# An antibody Fv against a phage head-tail adaptor

The target is a phage head-tail adaptor from Sphingomonas.

Target sequence: MSRPGELSGRLRERIAILRRDEARDALGGADGGWHPMGDAWAAIEPAGTGAPVAGEAIRARPRWRMTVRAGAGLMPGDRIRWRGAVLRVRQATADPRLPDRILAEAEEEP

Starting Fv, numbered sequentially along each chain: VH: EVKLQESGGGLVQPGGSLKLSCATSGFTFSKYDMYWVRQTPEKRLEWVAYINPSGNFTYYPDTVKGRFTISRDNAKNTLYLQMSRLKSEDTAMYYCARFVPRMGALYWGQGTTVTVSS VL: DIVLTQSPSSLSASLGDTITITCHASQNSVYVYSWYQQKPGNIPKLLIYKASNLATGVPSRFSGSGSGTGFTLTISSLQPEDIATYYCQQYNNSRVTFGGGTKLEIK

The two are predicted to dock like this:
Amino acid sequence: MSRPGELSGRLRERIAILRRDEARDALGGADGGWHPMGDAWAAIEPAGTGAPVAGEAIRARPRWRMTVRAGAGLMPGDRIRWRGAVLRVRQATADPRLPDRILAEAEEEP
Amino acid sequence: EVKLQESGGGLVQPGGSLKLSCATSGFTFSKYDMYWVRQTPEKRLEWVAYINPSGNFTYYPDTVKGRFTISRDNAKNTLYLQMSRLKSEDTAMYYCARFVPRMGALYWGQGTTVTVSS
Amino acid sequence: DIVLTQSPSSLSASLGDTITITCHASQNSVYVYSWYQQKPGNIPKLLIYKASNLATGVPSRFSGSGSGTGFTLTISSLQPEDIATYYCQQYNNSRVTFGGGTKLEIK
């Protein structure tokens, strides 16, 4: 089994990271668009499925757990393109025991 | 009007410490990645610190890692750089900068000078 | 770990000339490039963003092009106010890197 510090061999998936610029300021208003922040290698695993919260019209979408190097700068609200899917990052945290990486959870968008 | 105003620079002895501040206005500070970038006397530009919008992720080049600490106070719209164990090589103009995703570029503050000299 | 190699480091040209400054990235990537102008005593000013888009208020005699690892800034019809140092910049996720700069002088 790989050790926690052997991150490179686990980063086998390519993702593109996008961010929406929502500011309305002297540099211009929000344009609704997603802007590329860069791409990164990621380790991606299923994060299970959530139970529906409110009836059949609202369903838990597939969720994914992602690990990237810390310098990827991934944050909540970012969009990820991966293998034709589009995901939205819901959580992104640093584990203080493993400061070289970001641990994120993302959910598929319709 | 978007404004970034640095302060706290000055003359300091090698081994000393200094804390820079950057007061911001004219945009929703808590939504943006922020940077400290320095310009050396040789006019070279170097990134020295990054912090994400929430402040829970930071990153540094090896040249300053362990000596510099970036932080932000989103309630006060202020960015900070704590510098410790300063070396003569840290002498530079220090800029606060906002990353603008729709441009993929930086919006620069006015700068504050740090001189490390005995 | 991306290194931007900017060429030339200095350049002397005549008014009315067309000049080209190049920037080469050490890694093949699809990332965002910008060009800044810094006149003596001033802060850097954005000229070109996303490789080829003019920033607001920048004269059309400035243009940018390129993709992947090779990017250029072209200044046509050089004017006296173009005396400055020019920097390329690359952004990839949290990492920002700069070229070494090109000092332009008008002879």

Every structure and outcome here reflects a computed view of the interface, with nothing measured in a laboratory.

## VH position 32 and VL position 93

Candidate 1 combines VH Tyr32Arg, VL Val30Ser and VL Val32Leu. After these substitutions, predicted affinity is about the same. VH Tyr32 hydrogen-bonds to target Asp21 and rests against Ala23, whereas arginine forms salt bridges with Asp21 and Asp25 and bonds to the Ala23 backbone. VL Leu32 meets target Pro36 more fully, but VH Arg102 loses its packing against target Asp21. VL position 30 makes no lasting contact either way. The start remains the running best.

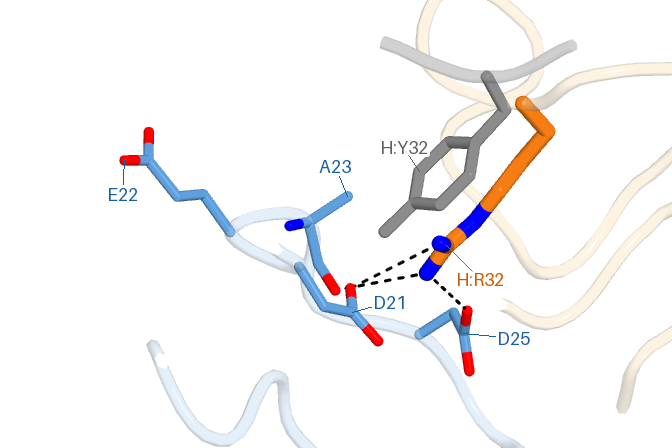
VH Tyr32Arg near target Asp21, Ala23 and Asp25, with the old side chain gray, the new one orange and target residues blue. These views use one predicted model apiece and draw its polar contacts as dashes; the discussion ignores those that don't recur across predictions.

Candidate 2 pairs VL Val30Ser with VL Asn93Leu, and the predicted effect on binding is roughly neutral. VL Asn93 lies against target Gly38 and Ala72 and hydrogen-bonds to the backbones of Met37 and Asp39. Leucine gives up the Asp39 bond but adds nonpolar contact with target Ile17 and Met37, plausibly an even trade. Neither substitution is kept.

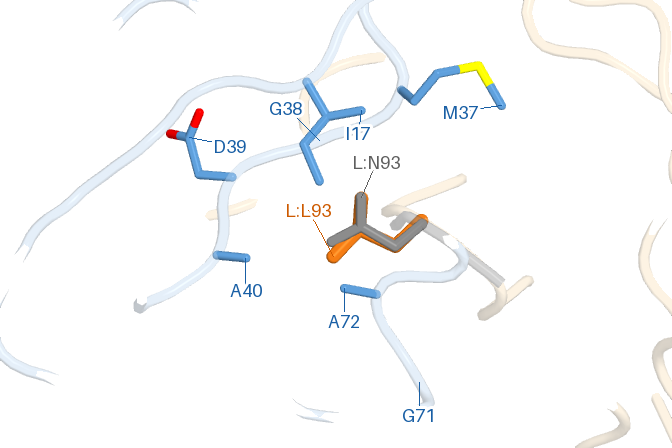
VL Asn93Leu beside target Ile17, Met37, Gly38, Asp39 and Ala72.

## The VH loops and their VL neighbors

Candidate 3 carries VH Asp33Glu, VH Phe57Leu and VH Pro101Ile. Owing to these changes, the modelled complex strengthens. VH Glu33 preserves the salt bridge to target Arg19. VH Leu57 keeps contact with target Ile102 and exchanges Ala94 for Ala70. Where proline met only target Asp21, VH Ile101 also reaches Arg19 and His35, although VH Tyr32 loses its bond to target Asp21. The broader packing may help, but no substitution can be credited alone. All three enter the running best.

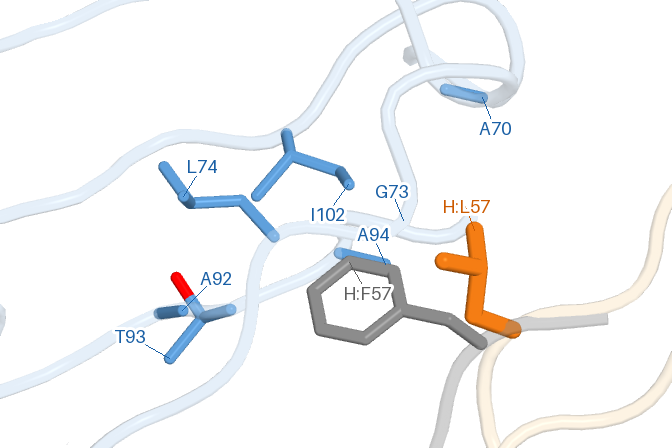
VH Phe57Leu near target Ala70, Ala94 and Ile102.

Candidate 4 introduces VH Arg98Glu, VH Ile101Val and VL Asn92Asp. The computed verdict is strongly destabilizing for binding, with no reliable placement on the target. VH Arg98 normally pairs with target Asp25 and leans on Leu27, while VL Asn92 sits near target Asp39. Either new carboxylate could therefore be repelled, and the shorter valine may also cost packing.

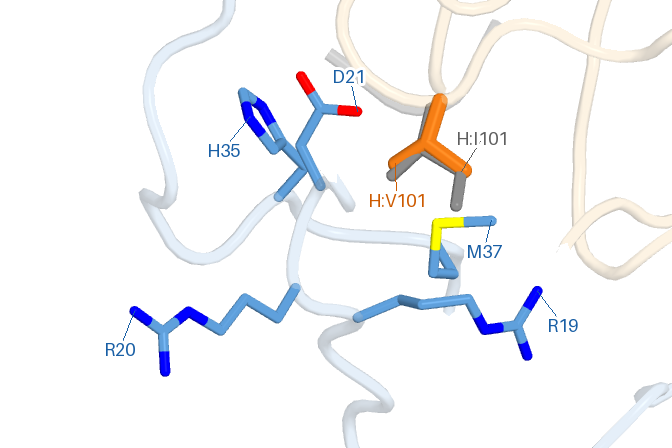
VH Ile101Val beside target Arg19, Asp21 and His35.

For candidate 5, carrying VH Phe99Leu, VL Val32Lys and VL Asn93Lys, predicted association is heavily disfavored relative to the running best. The original residues all face one target strand: VH Phe99 and VL Asn93 engage its Met37, and VL Val32 grazes its Pro36. Lysines may suit this partly nonpolar surface poorly, but the binding geometry is too uncertain to tell.

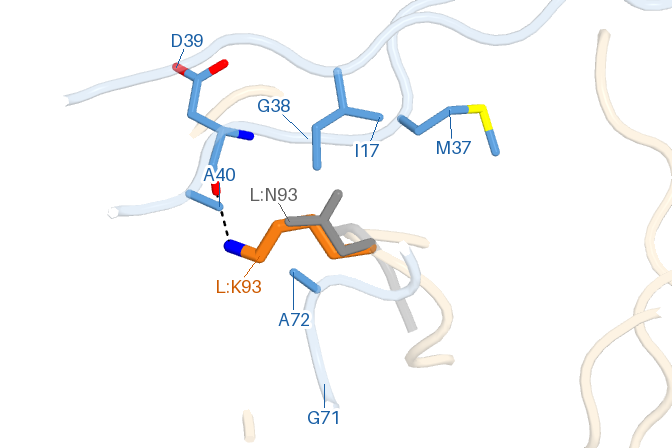
VL Asn93Lys near target Met37, Gly38, Asp39 and Ala72.

Candidate 6 has VH Leu57Gln and VL Asn93Leu, and the expectation is that they leave binding about unchanged. Glutamine swaps packing against target Ala70 and Ile102 for a hydrogen bond to the Leu74 backbone. VL Leu93 again trades the target Asp39 bond for contact with Ile17 and Met37. Candidate 3 stays the running best.

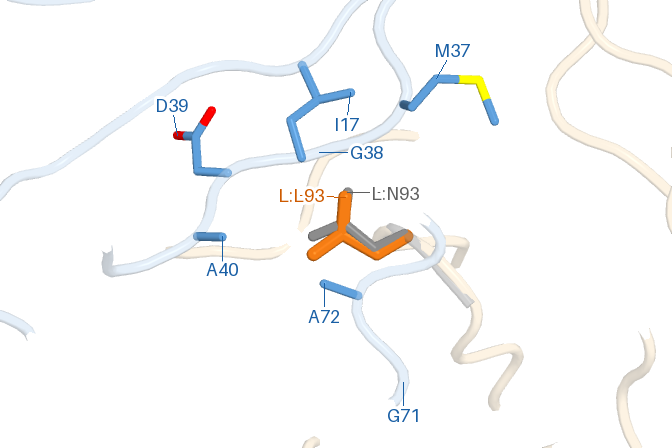
VL Asn93Leu with target Ile17, Met37, Asp39 and Ala72.

After VH Glu33Val, VH Pro53Leu and VH Ile101Lys in candidate 7, predicted affinity is far lower, and no dependable pose emerges. Valine cannot keep the salt bridge to target Arg19, and lysine brings a positive charge near that same arginine. This is a plausible cause, though replacing the VH proline that touches target Met75 may also matter.

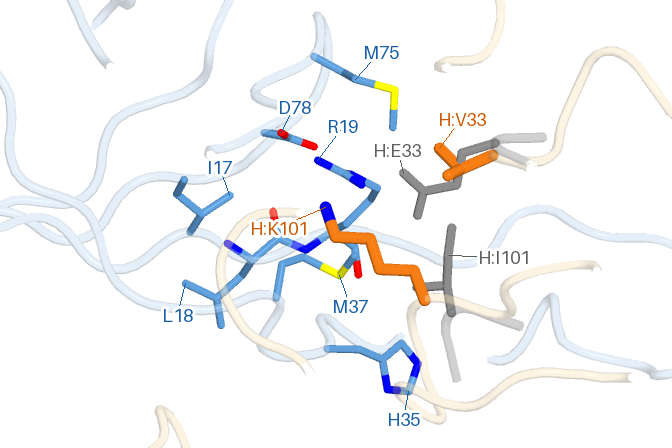
VH Ile101Lys and VH Glu33Val, overlaid on the earlier design's pose, near target Arg19, His35 and Met75.

In candidate 8, the predicted effect of VH Leu57Gln and VL Val32Arg on binding is strongly negative, leaving the new contacts unresolved. The glutamine is tolerated in candidate 6, so suspicion falls on the arginine. As candidate 5 also hints, a long cationic side chain may fit badly where valine skims target Pro36.

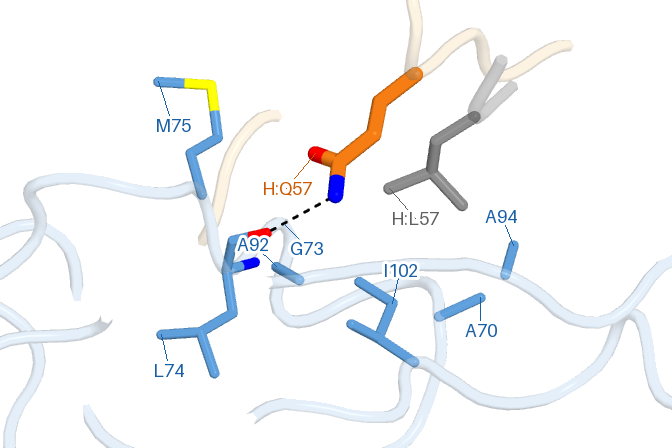
VH Leu57Gln near target Ala70, Leu74 and Ile102.

## VL position 50 and target His35

Candidate 9 makes one substitution, VL Lys50Ile, and owing to it the modelled complex weakens sharply. This CDR-L2 lysine both hydrogen-bonds to target His35 and lies against it, while isoleucine hardly reaches it. VL Ser94 also loses its bonds to target Gly71, and VH Tyr32 its bond to the target Ala23 backbone. A new contact between VH Val100 and target Leu27 does not compensate.

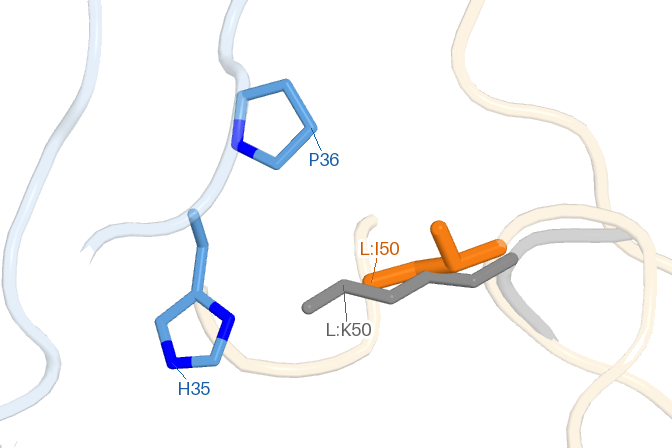
VL Lys50Ile beside target His35 and Pro36.

For candidate 10 the change is VL Lys50Val, and the computed verdict is destabilizing, though less so than with isoleucine. Valine has no persistent target contact, and the same bonds disappear elsewhere. Here VH Tyr59 gains bonds to the backbones of target Ala70 and Gly71, perhaps softening the loss. Both candidates suggest that target His35 is best met by a long hydrogen-bond donor, and the lysine stays.

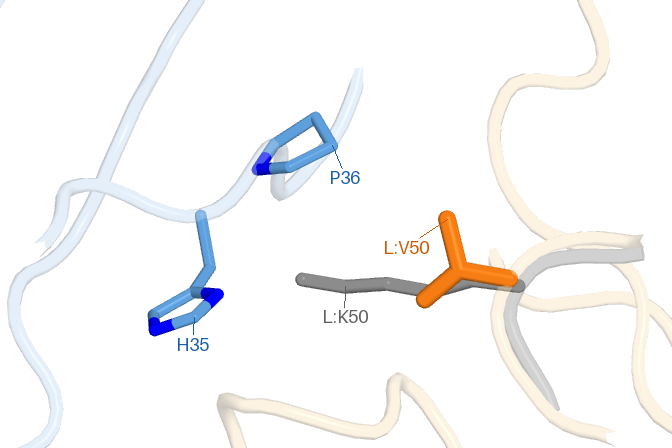
VL Lys50Val beside target His35 and Pro36.

## CDR-L3 and the surrounding loops

For candidate 11, carrying VL Asn93Tyr, predicted association is strongly disfavored relative to the running best. Tyrosine keeps the main-chain bond to target Met37 and contact with Ala72, but loses Gly38 and Asp39. VL Ser94 loses its main-chain bond to target Gly71, and VH Tyr32 its bond to target Ala23. Since leucine drops the Asp39 bond at little cost, the likelier problem is a bulky ring displacing the loop.

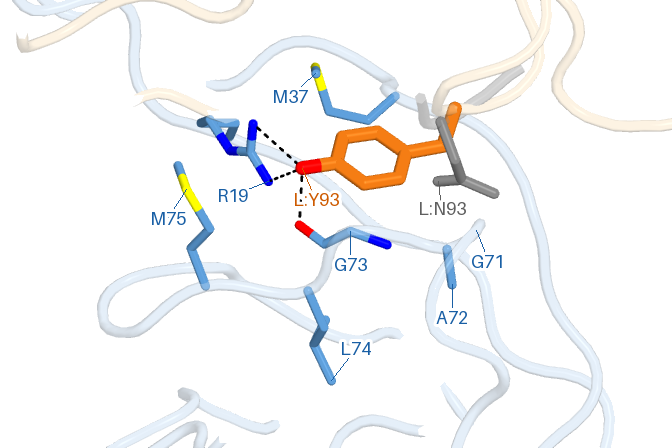
VL Asn93Tyr near target Met37, Gly71 and Ala72.

Candidate 12 combines VH Leu57Gln, VL Asn93Leu and VL Ser94Glu, which are expected to weaken binding greatly. No trustworthy pose results. Only the glutamate separates this from candidate 6, so it accounts for the drop in this background. Serine hydrogen-bonds to the target Gly71 backbone, and a larger, charged side chain that cannot donate such a bond probably fits poorly.

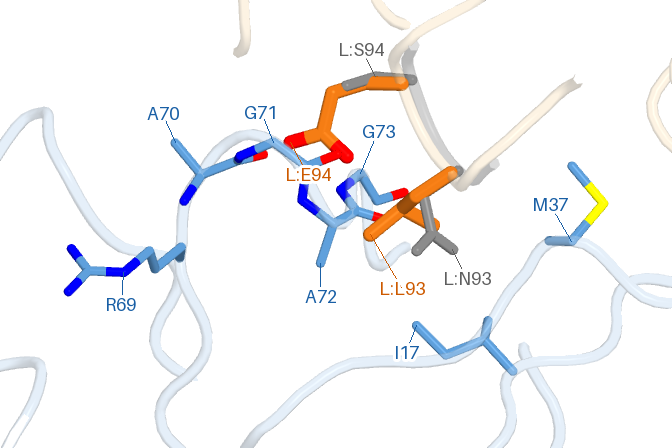
VL Asn93Leu and VL Ser94Glu, overlaid on the earlier design's pose, near target Met37, Gly71 and Ala72.

After VH Tyr32Arg and VL Asn93Gly in candidate 13, predicted affinity is higher. Arginine retains the contacts with target Ala23 and adds salt bridges to Asp21 and Asp25. Glycine keeps only the main-chain bond to target Met37. Elsewhere, VL Tyr91 gains a bond to the target Pro36 backbone, and VH Leu57 and Val100 reach target Ala94 and Leu27, while VH Val2 and Arg102 release target Asp25 and Asp21, respectively. Glycine may let the interface settle, but neither substitution is tested alone. Both join the running best.

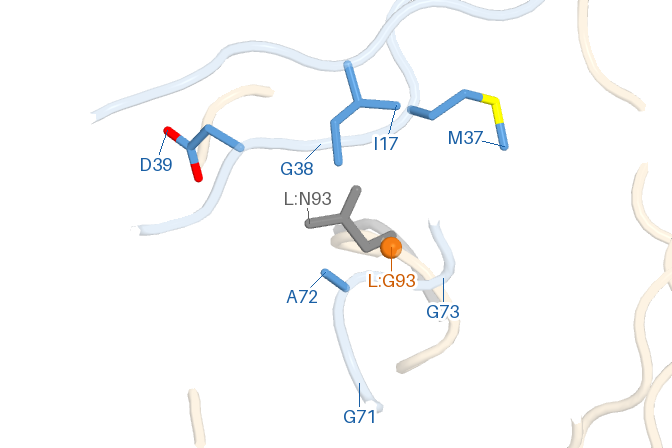
VL Asn93Gly beside target Met37, Gly38, Asp39 and Ala72.

In candidate 14, the predicted effect of VH Arg32Tyr, VH Ile101Lys and VL Arg95Leu is strongly negative, with no credible bound arrangement. Tyrosine cannot form the arginine's salt bridges, and lysine again replaces the isoleucine beside target Arg19, as in candidate 7. VL Arg95 only brushes target Gly71, but its replacement cannot be excluded as a cause.

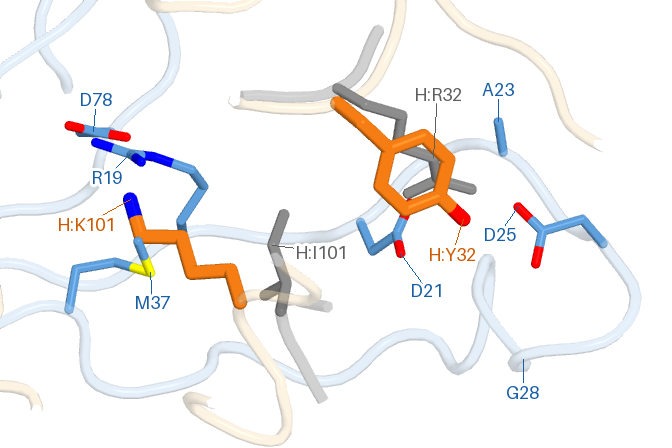
VH Arg32Tyr and VH Ile101Lys, overlaid on the earlier design's pose, near target Arg19, Asp21 and Asp25.

Owing to VL Ser94Val, the only substitution in candidate 15, the modelled complex strengthens. Valine preserves the main-chain bond to target Gly71 and replaces serine's side-chain bond with packing against that glycine, whose exposed backbone apparently suits a compact nonpolar group. VH Val2 and Arg102 recover their contacts with target Asp25 and Asp21, while VH Arg32 loses its target Asp25 salt bridge and Ala23 hydrogen bond. This becomes the running best.

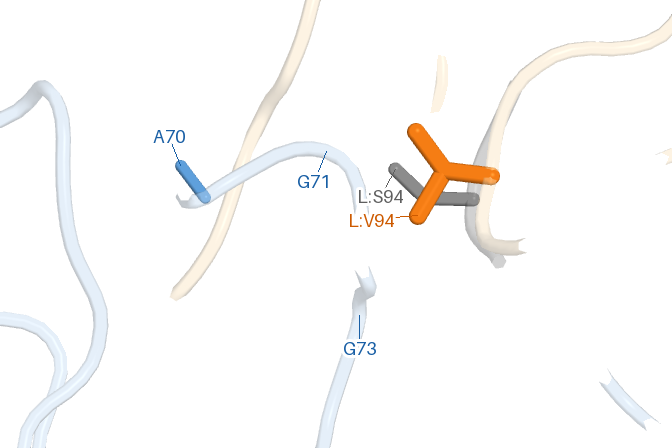
VL Ser94Val beside target Ala70, Gly71 and Gly73.

Candidate 16 brings VH Leu57Met, VL Val32Leu and VL Val94Ser, and the expectation is much weaker binding. VH Leu57 by now only skims the target, whereas methionine lies against target Ala92, Thr93, Ala94 and Ile102. VL Leu32 adds contact with target Pro36 and Met37. Serine undoes the preceding substitution, and both it and VH Tyr59 lack the earlier packing against target Gly71. That reversal probably contributes, but the contacts do not explain the size of the drop.

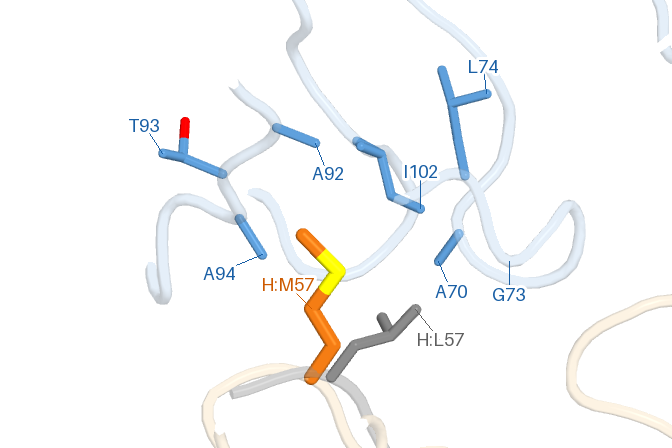
VH Leu57Met near target Ala92, Thr93, Ala94 and Ile102.

## The whole interface

The best design overall is candidate 15, predicted to bind far better than the start. It carries VH Tyr32Arg, Asp33Glu, Phe57Leu and Pro101Ile, together with VL Asn93Gly and Ser94Val.

Final sequence: VH: EVKLQESGGGLVQPGGSLKLSCATSGFTFSKREMYWVRQTPEKRLEWVAYINPSGNLTYYPDTVKGRFTISRDNAKNTLYLQMSRLKSEDTAMYYCARFVIRMGALYWGQGTTVTVSS VL: DIVLTQSPSSLSASLGDTITITCHASQNSVYVYSWYQQKPGNIPKLLIYKASNLATGVPSRFSGSGSGTGFTLTISSLQPEDIATYYCQQYNGVRVTFGGGTKLEIK

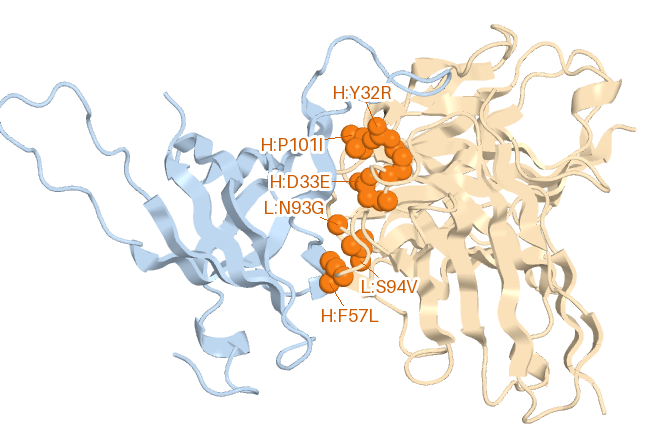
The final complex, with the target pale blue, the binder pale orange and side chains that differ from the start as orange spheres.

The predictions favor matching the target's charges, with an acid at VH 33 for target Arg19 and arginine at VH 98 for target Asp25. Around these, VH Arg32 meets target Ala23, VH Ile101 covers target Arg19, Asp21 and His35, and VH Phe99 rests on target Met37. These VH preferences are inferred from grouped substitutions. VH Val2, Val100 and Tyr107 surround target Leu27 but remain untested.

The evidence is more direct in VL, where the predictions favor lysine at position 50 for target His35 and valine at 94 for target Gly71. VL 93 holds target Met37 through its backbone and accepts glycine, asparagine or leucine.

The predictions argue against branched nonpolar residues at VL 50, tyrosine at VL 93 and glutamate at VL 94. Less certainly, they disfavor positive charge at VL 32 or VH 101, and removal of the charged partners of target Arg19 and Asp25.